# Substitutions in a nanobody against an Acidipropionibacterium immunity protein

The surface covered by the nanobody was formed by two stretches of the target, immunity protein 51 of a polymorphic toxin system from Acidipropionibacterium. One, largely helical, presented glutamine, tyrosine, proline and glutamate side chains. The other ran from the end of a helix into the acidic C-terminal tail.

Target sequence: MTEPITVIDFDGGSSVNFDAGTHPADTAVRAAGHEPNGYFWEGLVQYAFPGAEALEMDSEADMFSATGDRAVLEKLAPWLDALLADPDRVSALISQADSDGVEFDD

Starting nanobody sequence: QGQLVESGGGLVQPGGSLRLSCADAGSGFSNSVMAWYRQAPGKERELVARIFTLGNAYYADFVKGRFTISRDNAKSTLYLQMNSLKPEDTAMYYCARIVIRRRGMEIYWGQGTRVTVSA

Co-folded model of the target and the binder:
């Protein structure tokens, strides 16, 4: 059972985080020849999430992490929840990202 | 660098229309994700619309069907058709080319074109 992704407040800012490697969408990532690690998800967020340019990415192999304006992160959290649960949507986005020349750091 | 040139901004009444253009003199337009952003006075720059190389597009929620992004790859030109304009659409509008590299997202900005919606 996975917990909903939420915005976490800390001294000096806010963040959204999730553990990599535990989501239904991982199967689509691996089928596309990528590793569903934190670095992969950074690339996909930068490609597909509106407002990603206002975020700072601080992920590791086993965790996605983004910091930034709380209002932007509050939109990111539910967007990620929906994405991570949807292998077909992720598969389509990866194909589109490849066509657009995205370089994943997985 | 400054190879994106916007045009088409101006003063328009509420409910009016404008068509913004962005000429990309650089190479690789056809293989690039392109976007329009806007920045109102005292606010952060925000995405208006993004268009992918295959022509599919994403729109910010506030657009609500009023704007249409399009691209002409043969002319290396990006467009934004803006209809049913509201005073809250008043902003500098920027053309952007988005490149996702292993080290992160790089955004190449135009100089902007001003849109003013007022009675």
């Amino acid at each position: 059972m996975t917990e909903p992704i939420t915005v976490i407040d800390f001294d000096g800012g806010s963040s959204v985080n999730f553990d990599a490697g535990t989501h239904p969408a991982d199967t689509a990532v691996r089928a596309a020849g990528h590793e569903p690690n934190g670095y992969f998800w950074e690339g996909l967020v930068q490609y597909a999430f509106p407002g990603a340019e206002a975020l700072e990415m601080d992920s590791e192999a086993d965790m996605f992490s983004a910091t930034g304006d709380r209002a932007v992160l509050e939109k990111l959290a539910p967007w990620l929840d929906a994405l991570l649960a949807d292998p077909d949507r992720v598969s389509a986005l990866i194909s589109q990202a490849d066509s657009d020349g995205v370089e994943f750091d997985d | 660098q400054g190879q994106l040139v916007e045009s088409g901004g101006g003063l328009v009444q509420p409910g009016g229309s404008l068509r913004l253009s962005c000429a990309d003199a650089g190479s690789g337009f056809s293989n690039s994700v392109m976007a329009w952003y806007r920045q109102a006075p005292g606010k952060e720059r925000e995405l208006v619309a993004r268009i992918f190389t295959l022509g599919n597009a994403y729109y910010a929620d506030f657009v609500k069907g009023r704007f249409t992004i399009s691209r002409d790859n043969a002319k290396s030109t990006l467009y934004l058709q803006m209809n049913s304009l509201k005073p809250e659409d008043t902003a500098m509008y920027y053309c952007a080319r988005i490149v996702i590299r292993r080290r992160g997202m790089e955004i190449y900005w135009g100089q902007g074109t001003r849109v003013t919606v007022s009675a």

All structures and binding outcomes here were computed, and none was measured in an experiment. Residues are numbered sequentially along each chain, without an antibody numbering scheme.

Each mutant carried one substitution in the nanobody (the binder) and was compared with the working design, meaning the best sequence up to that point. Most of the binder's contacts came from its complementarity-determining regions, CDR1 to CDR3.

## p.Ile100Leu

With p.Ile100Leu in CDR3, the binder was predicted to bind far worse. Its Ile100 had rested against target Gln46, Tyr47 and Val102 and made a backbone-to-backbone hydrogen bond with target Glu103. The mutant could not be placed reliably on the target. Leucine branches one carbon farther out than isoleucine, so shape probably mattered more than size.

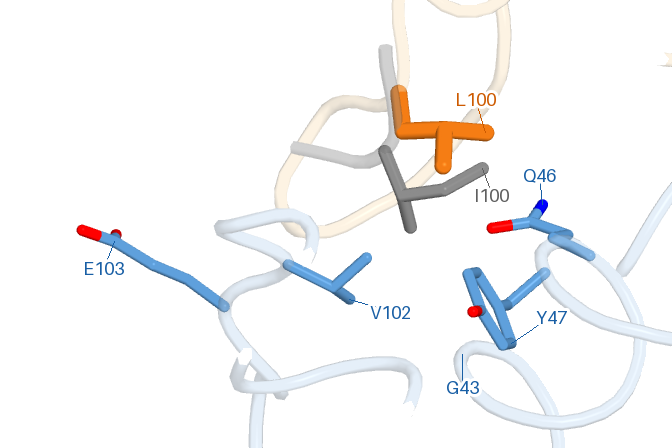
The p.Ile100Leu site, with the old side chain in gray, the new one in orange, and target residues including Gln46, Tyr47 and Val102 in blue. Only one of the repeated predictions is pictured each time, with dashes for its possible hydrogen bonds; the text counts only contacts that most of the models share.

## p.Gly104Leu

The CDR3 mutant p.Gly104Leu was predicted to bind worse. Glycine had only grazed target Gln46, and no trustworthy complex emerged with leucine. The loop may have needed glycine's backbone freedom or lacked room for a side chain.

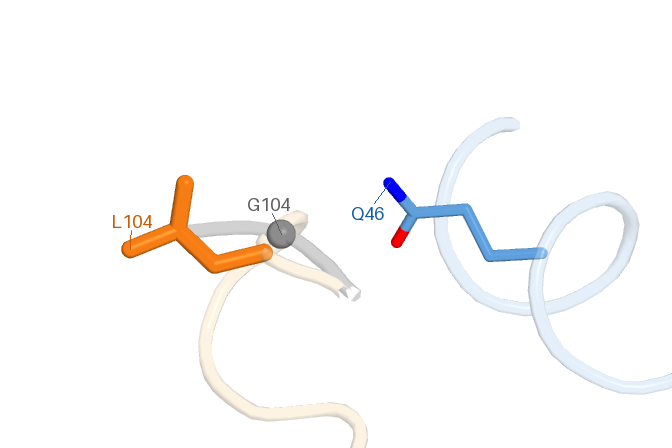
Binder substitution p.Gly104Leu beside target Gln46.

## p.Ile107Leu

Predicted binding was about the same after p.Ile107Leu. The CDR3 isoleucine had lain against target Glu53, which leucine scarcely reached. Loosening this contact apparently cost little, but without a gain the working design kept isoleucine.

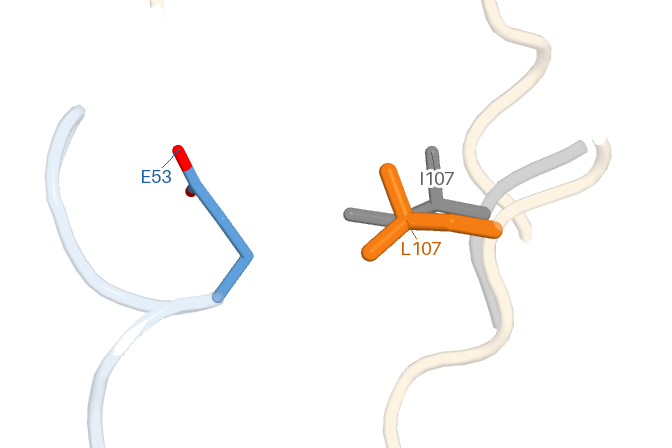
Binder substitution p.Ile107Leu with target Glu53.

## p.Ile107Met

The substitution p.Ile107Met also left predicted binding essentially unchanged and was not adopted. Methionine had no lasting contact with the target, and binder Arg102 stopped packing against target Glu103. Both replacements suggested that position 107 contributed little through its contact with target Glu53.

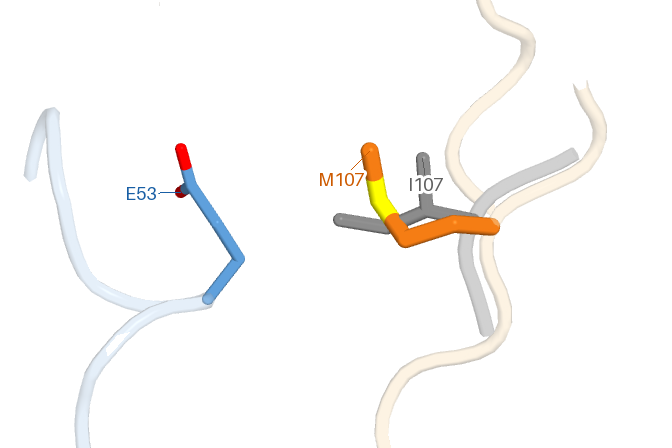
Binder substitution p.Ile107Met with target Glu53.

## p.Met105Ser

The p.Met105Ser mutant was predicted to bind far worse. This CDR3 methionine had stretched across target Gln46, Ala52 and Glu53, whereas serine gave no dependable binding geometry. A short, polar side chain probably could not cover the surface that a long, flexible, nonpolar one had.

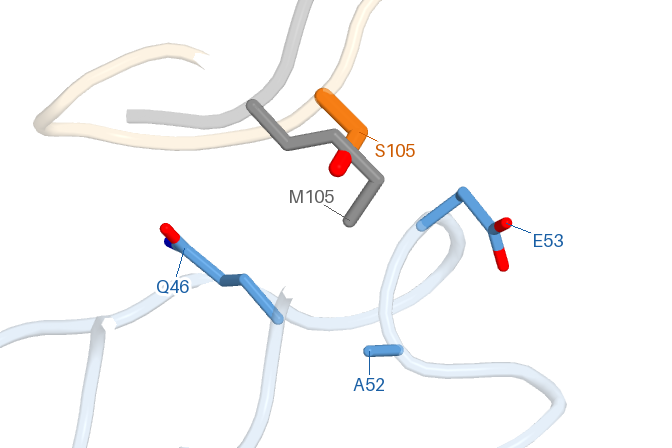
The p.Met105Ser site with target Gln46, Ala52 and Glu53.

## p.Asn56Asp

In CDR2, p.Asn56Asp made no appreciable difference to predicted binding. Asparagine's hydrogen bond to target Gln96 disappeared with nothing steady in its place, as did the packing of binder Arg102 against target Glu103. The bond seemed dispensable, perhaps because water can satisfy such polar groups. Asparagine stayed.

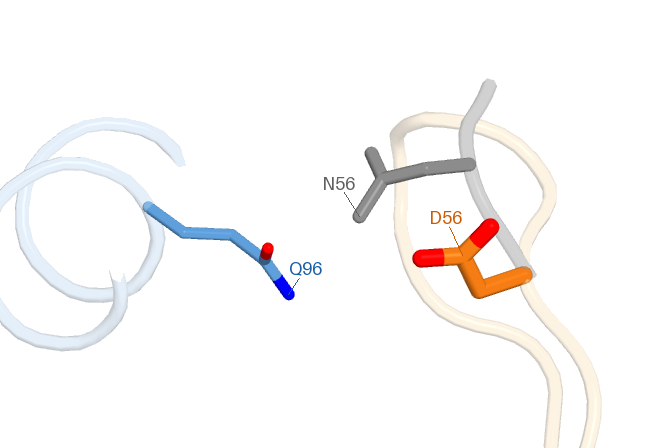
Binder substitution p.Asn56Asp near target Gln96.

## p.Val33Thr

The CDR1 mutant p.Val33Thr was predicted to bind about as well as the working design. Valine had packed against target Asp100, and the similarly shaped threonine hydrogen-bonded to it instead. The new bond may only have repaid the cost of stripping water from the hydroxyl, and valine was retained.

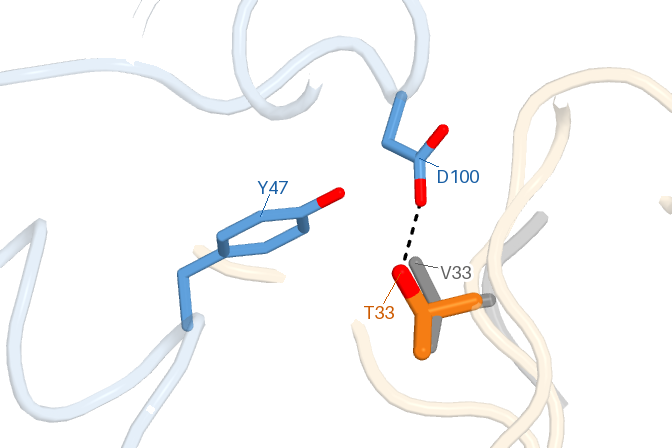
The p.Val33Thr site with target Tyr47 and Asp100.

## p.Phe52Thr

Predicted binding worsened with p.Phe52Thr in CDR2. The phenyl ring had leaned on target Tyr47 and Asp100, and the mutant's position on the target was uncertain. Threonine plausibly gave up that packing without reaching far enough to form other contacts.

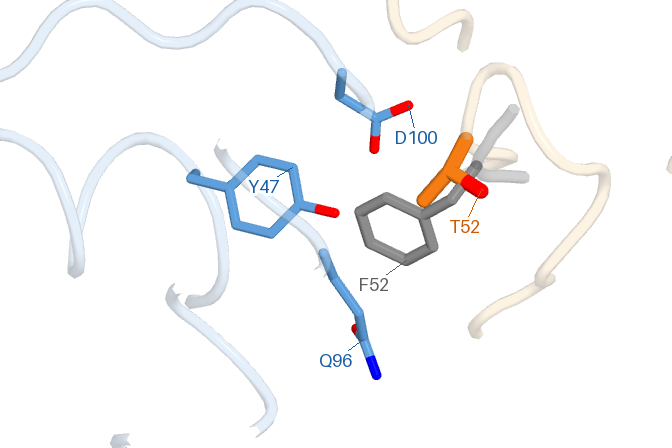
The p.Phe52Thr site with target Tyr47, Gln96 and Asp100.

## p.Asn31Ser

With p.Asn31Ser, the binder was predicted to bind neither better nor worse. At this CDR1 position, both asparagine and serine merely brushed target Asp100, as expected at the rim of an interface. The substitution was not kept.

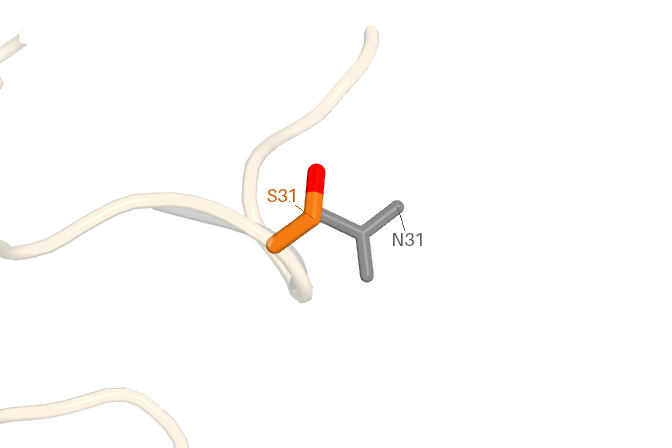
The p.Asn31Ser site, with no target residue close enough to be drawn.

## p.Gly104Ser

The p.Gly104Ser mutant was predicted to bind worse. Glycine's contact with target Gln46 had been marginal, yet serine, like leucine, yielded no reliable complex. Since even a small side chain was unfavorable, CDR3 may have relied on a conformation best suited to glycine.

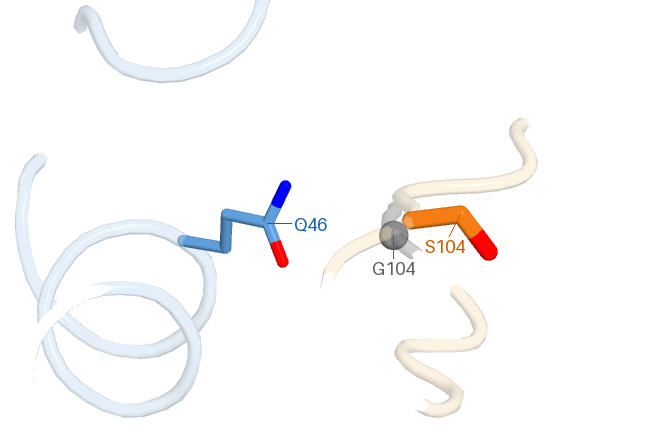
Binder substitution p.Gly104Ser beside target Gln46.

## p.Ile100Val

With p.Ile100Val, the binder was predicted to bind better, and this mutant replaced the starting sequence as the working design. Valine preserved the packing against target Gln46, Tyr47 and Val102 and the backbone bond to target Glu103. Binder Val33 also gained contact with target Tyr47. Valine shares the beta branch that isoleucine has and leucine lacks, so it may have held the same backbone shape while its smaller size let CDR1 settle closer.

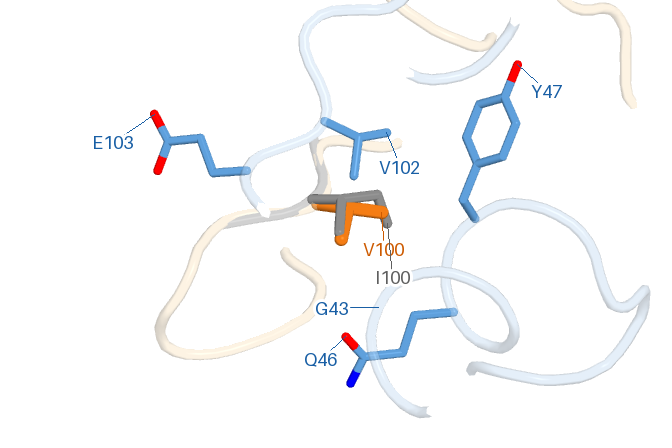
The p.Ile100Val site with target Gln46, Tyr47, Val102 and Glu103.

## p.Thr53Ser

The CDR2 mutant p.Thr53Ser was predicted to bind far better, and the substitution was carried forward alongside p.Ile100Val. Like threonine, serine hydrogen-bonded to target Asp100 through both backbone and side chain, but it no longer packed against that residue. Removing the methyl group may have eased crowding beside the carboxylate, although the contacts alone did not explain so large a gain.

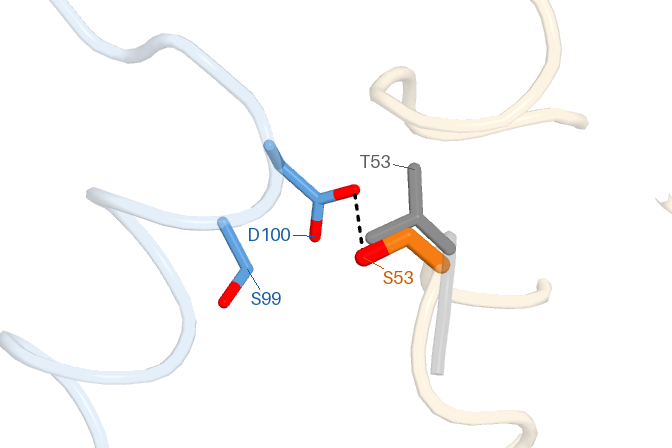
Binder substitution p.Thr53Ser with target Ser99 and Asp100.

## p.Phe52Asn

Predicted binding held about level with p.Phe52Asn. The ring's packing against target Tyr47 gave way to hydrogen bonds with target Tyr47 and Gln96, while binder Asn56 lost its bond to that glutamine. The amide may have compensated for the ring in a way threonine could not, though threonine was tried in an earlier working design. Phenylalanine remained.

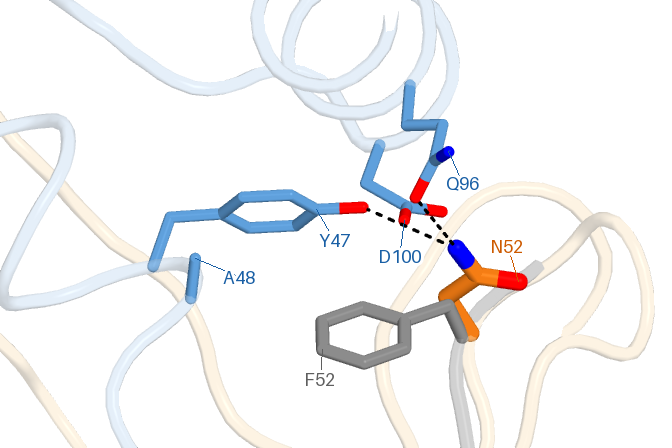
The p.Phe52Asn site with target Tyr47, Ala48, Gln96 and Asp100.

## p.Arg102Leu

After p.Arg102Leu in CDR3, the binder was predicted to bind worse. Arginine had formed a salt bridge with target Asp105, a hydrogen bond to the backbone of target Phe104, and another from its own backbone to target Glu103. Leucine kept only the packing against target Glu103 and Asp105. This acidic tail appeared to favor a positively charged hydrogen-bond donor.

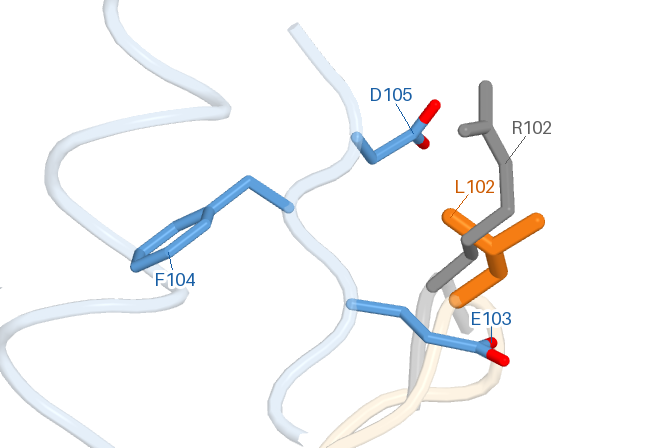
The p.Arg102Leu site with target Glu103, Phe104 and Asp105.

## p.Val33Ile

The p.Val33Ile mutant was predicted to bind worse. Isoleucine touched target Tyr47 and Asp100 as valine had, but binder Met105 lost contact with target Ala52. Because valine-sized threonine had been tolerated, the extra bulk may have nudged the binder out of position.

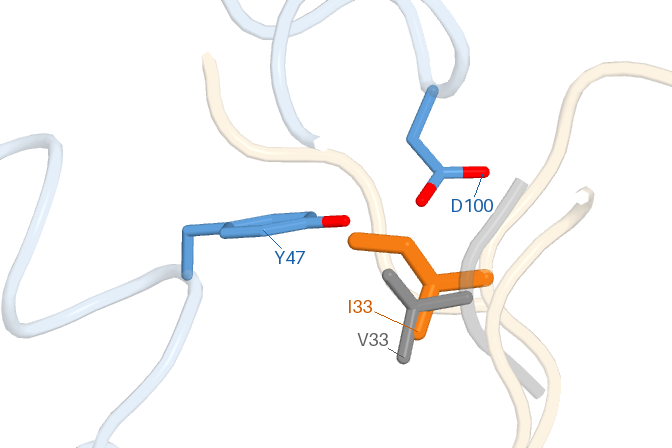
The p.Val33Ile site with target Tyr47 and Asp100.

## p.Asn31His

The substitution p.Asn31His had little effect on predicted binding and was set aside. Histidine, like asparagine, only skimmed target Ser99, Asp100 and Gly101. Together with the serine mutant, this suggested a tolerant position at the edge of the site.

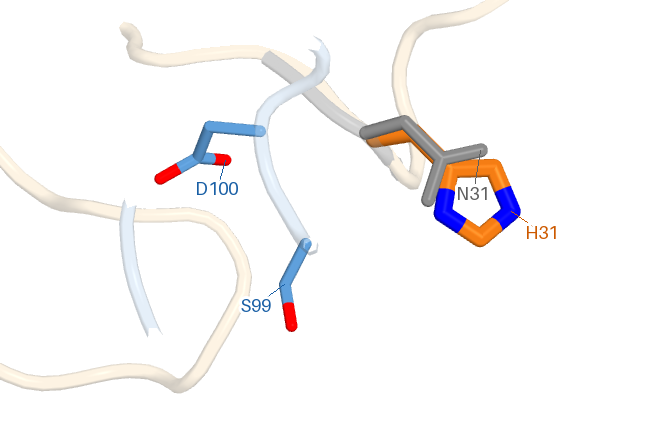
Binder substitution p.Asn31His near target Ser99 and Asp100.

## p.Tyr58Asp

The CDR2 mutant p.Tyr58Asp was predicted to bind better and became the working design. Tyrosine had rested on target Pro50, whereas aspartate made no persistent contact, so direct contacts did not account for the gain. Longer-range attraction to target Arg89 was one possibility, but no steady salt bridge appeared.

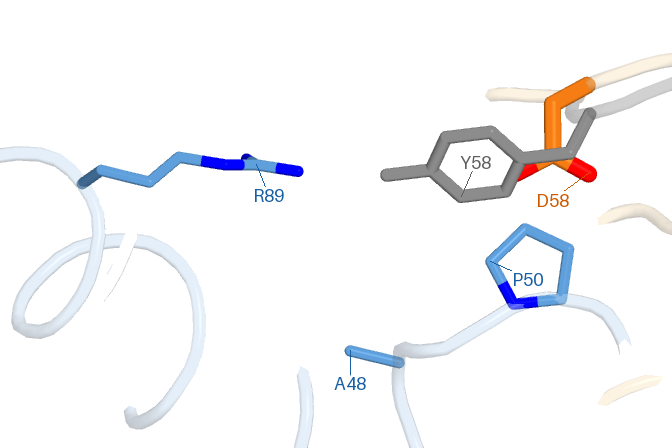
The p.Tyr58Asp site with target Ala48, Pro50 and Arg89.

## p.Arg102Gly

With p.Arg102Gly, the binder was predicted to bind far worse. Glycine made only a backbone hydrogen bond with target Glu103, giving up arginine's packing, its bond to target Phe104 and its salt bridge with target Asp105. Neighboring binder Arg103 gained packing against target Tyr39, a salt bridge with target Glu42 and a hydrogen bond to the backbone of target Ser59, but these did not compensate. The milder loss with leucine suggested that packing at position 102 mattered alongside charge.

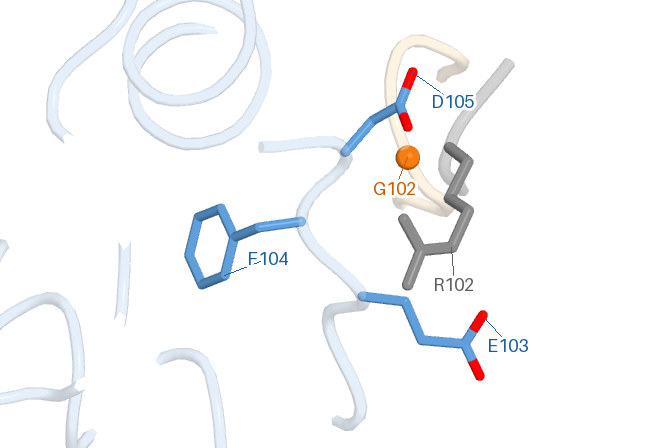
The p.Arg102Gly site with target Glu103, Phe104 and Asp105.

## p.Thr53Ser + p.Tyr58Asp + p.Ile100Val

The best design of the series carried p.Thr53Ser + p.Tyr58Asp + p.Ile100Val. It was predicted to bind far better than the starting nanobody, and its interface was modelled with confidence.

Final sequence: QGQLVESGGGLVQPGGSLRLSCADAGSGFSNSVMAWYRQAPGKERELVARIFSLGNADYADFVKGRFTISRDNAKSTLYLQMNSLKPEDTAMYYCARIVVRRRGMEIYWGQGTRVTVSA

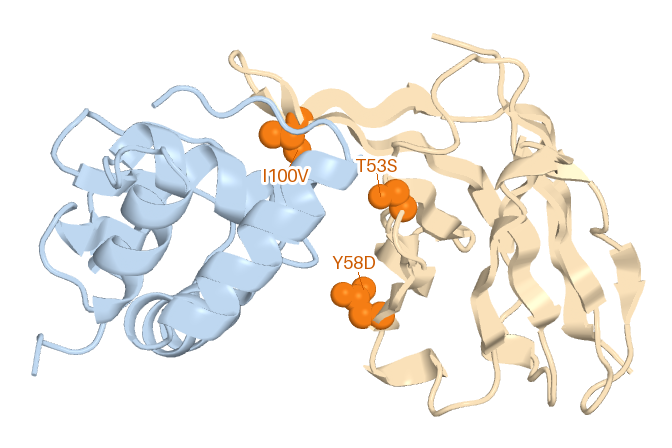
The whole final complex, with the target in pale blue, the binder in pale orange and the side chains that differ from the start as orange spheres.

## What this target wanted from a binder

The predictions placed much of the interface on CDR3. They favored a compact, beta-branched valine at binder position 100 against target Gln46, Tyr47 and Val102, arginine at 102 along the acidic tail, glycine at 104, and a long methionine at 105 across target Gln46, Ala52 and Glu53.

In the binder's other loops, they favored serine at 53 for hydrogen bonding to target Asp100, a valine-sized residue at 33, and either phenylalanine or asparagine at 52 to engage target Tyr47. Aspartate was preferred to tyrosine at 58, for unclear reasons. Binder positions 31, 56 and 107 tolerated the replacements tried.

The predictions argued against leucine at binder position 100, leucine or glycine at 102, an added side chain at 104, serine at 105, threonine at 52 and extra bulk at 33. Smaller side chains were favored at 53 and 100, where the hydrogen bonds survived, and strongly disfavored at 102 and 105, where long ones had reached across the target's surface.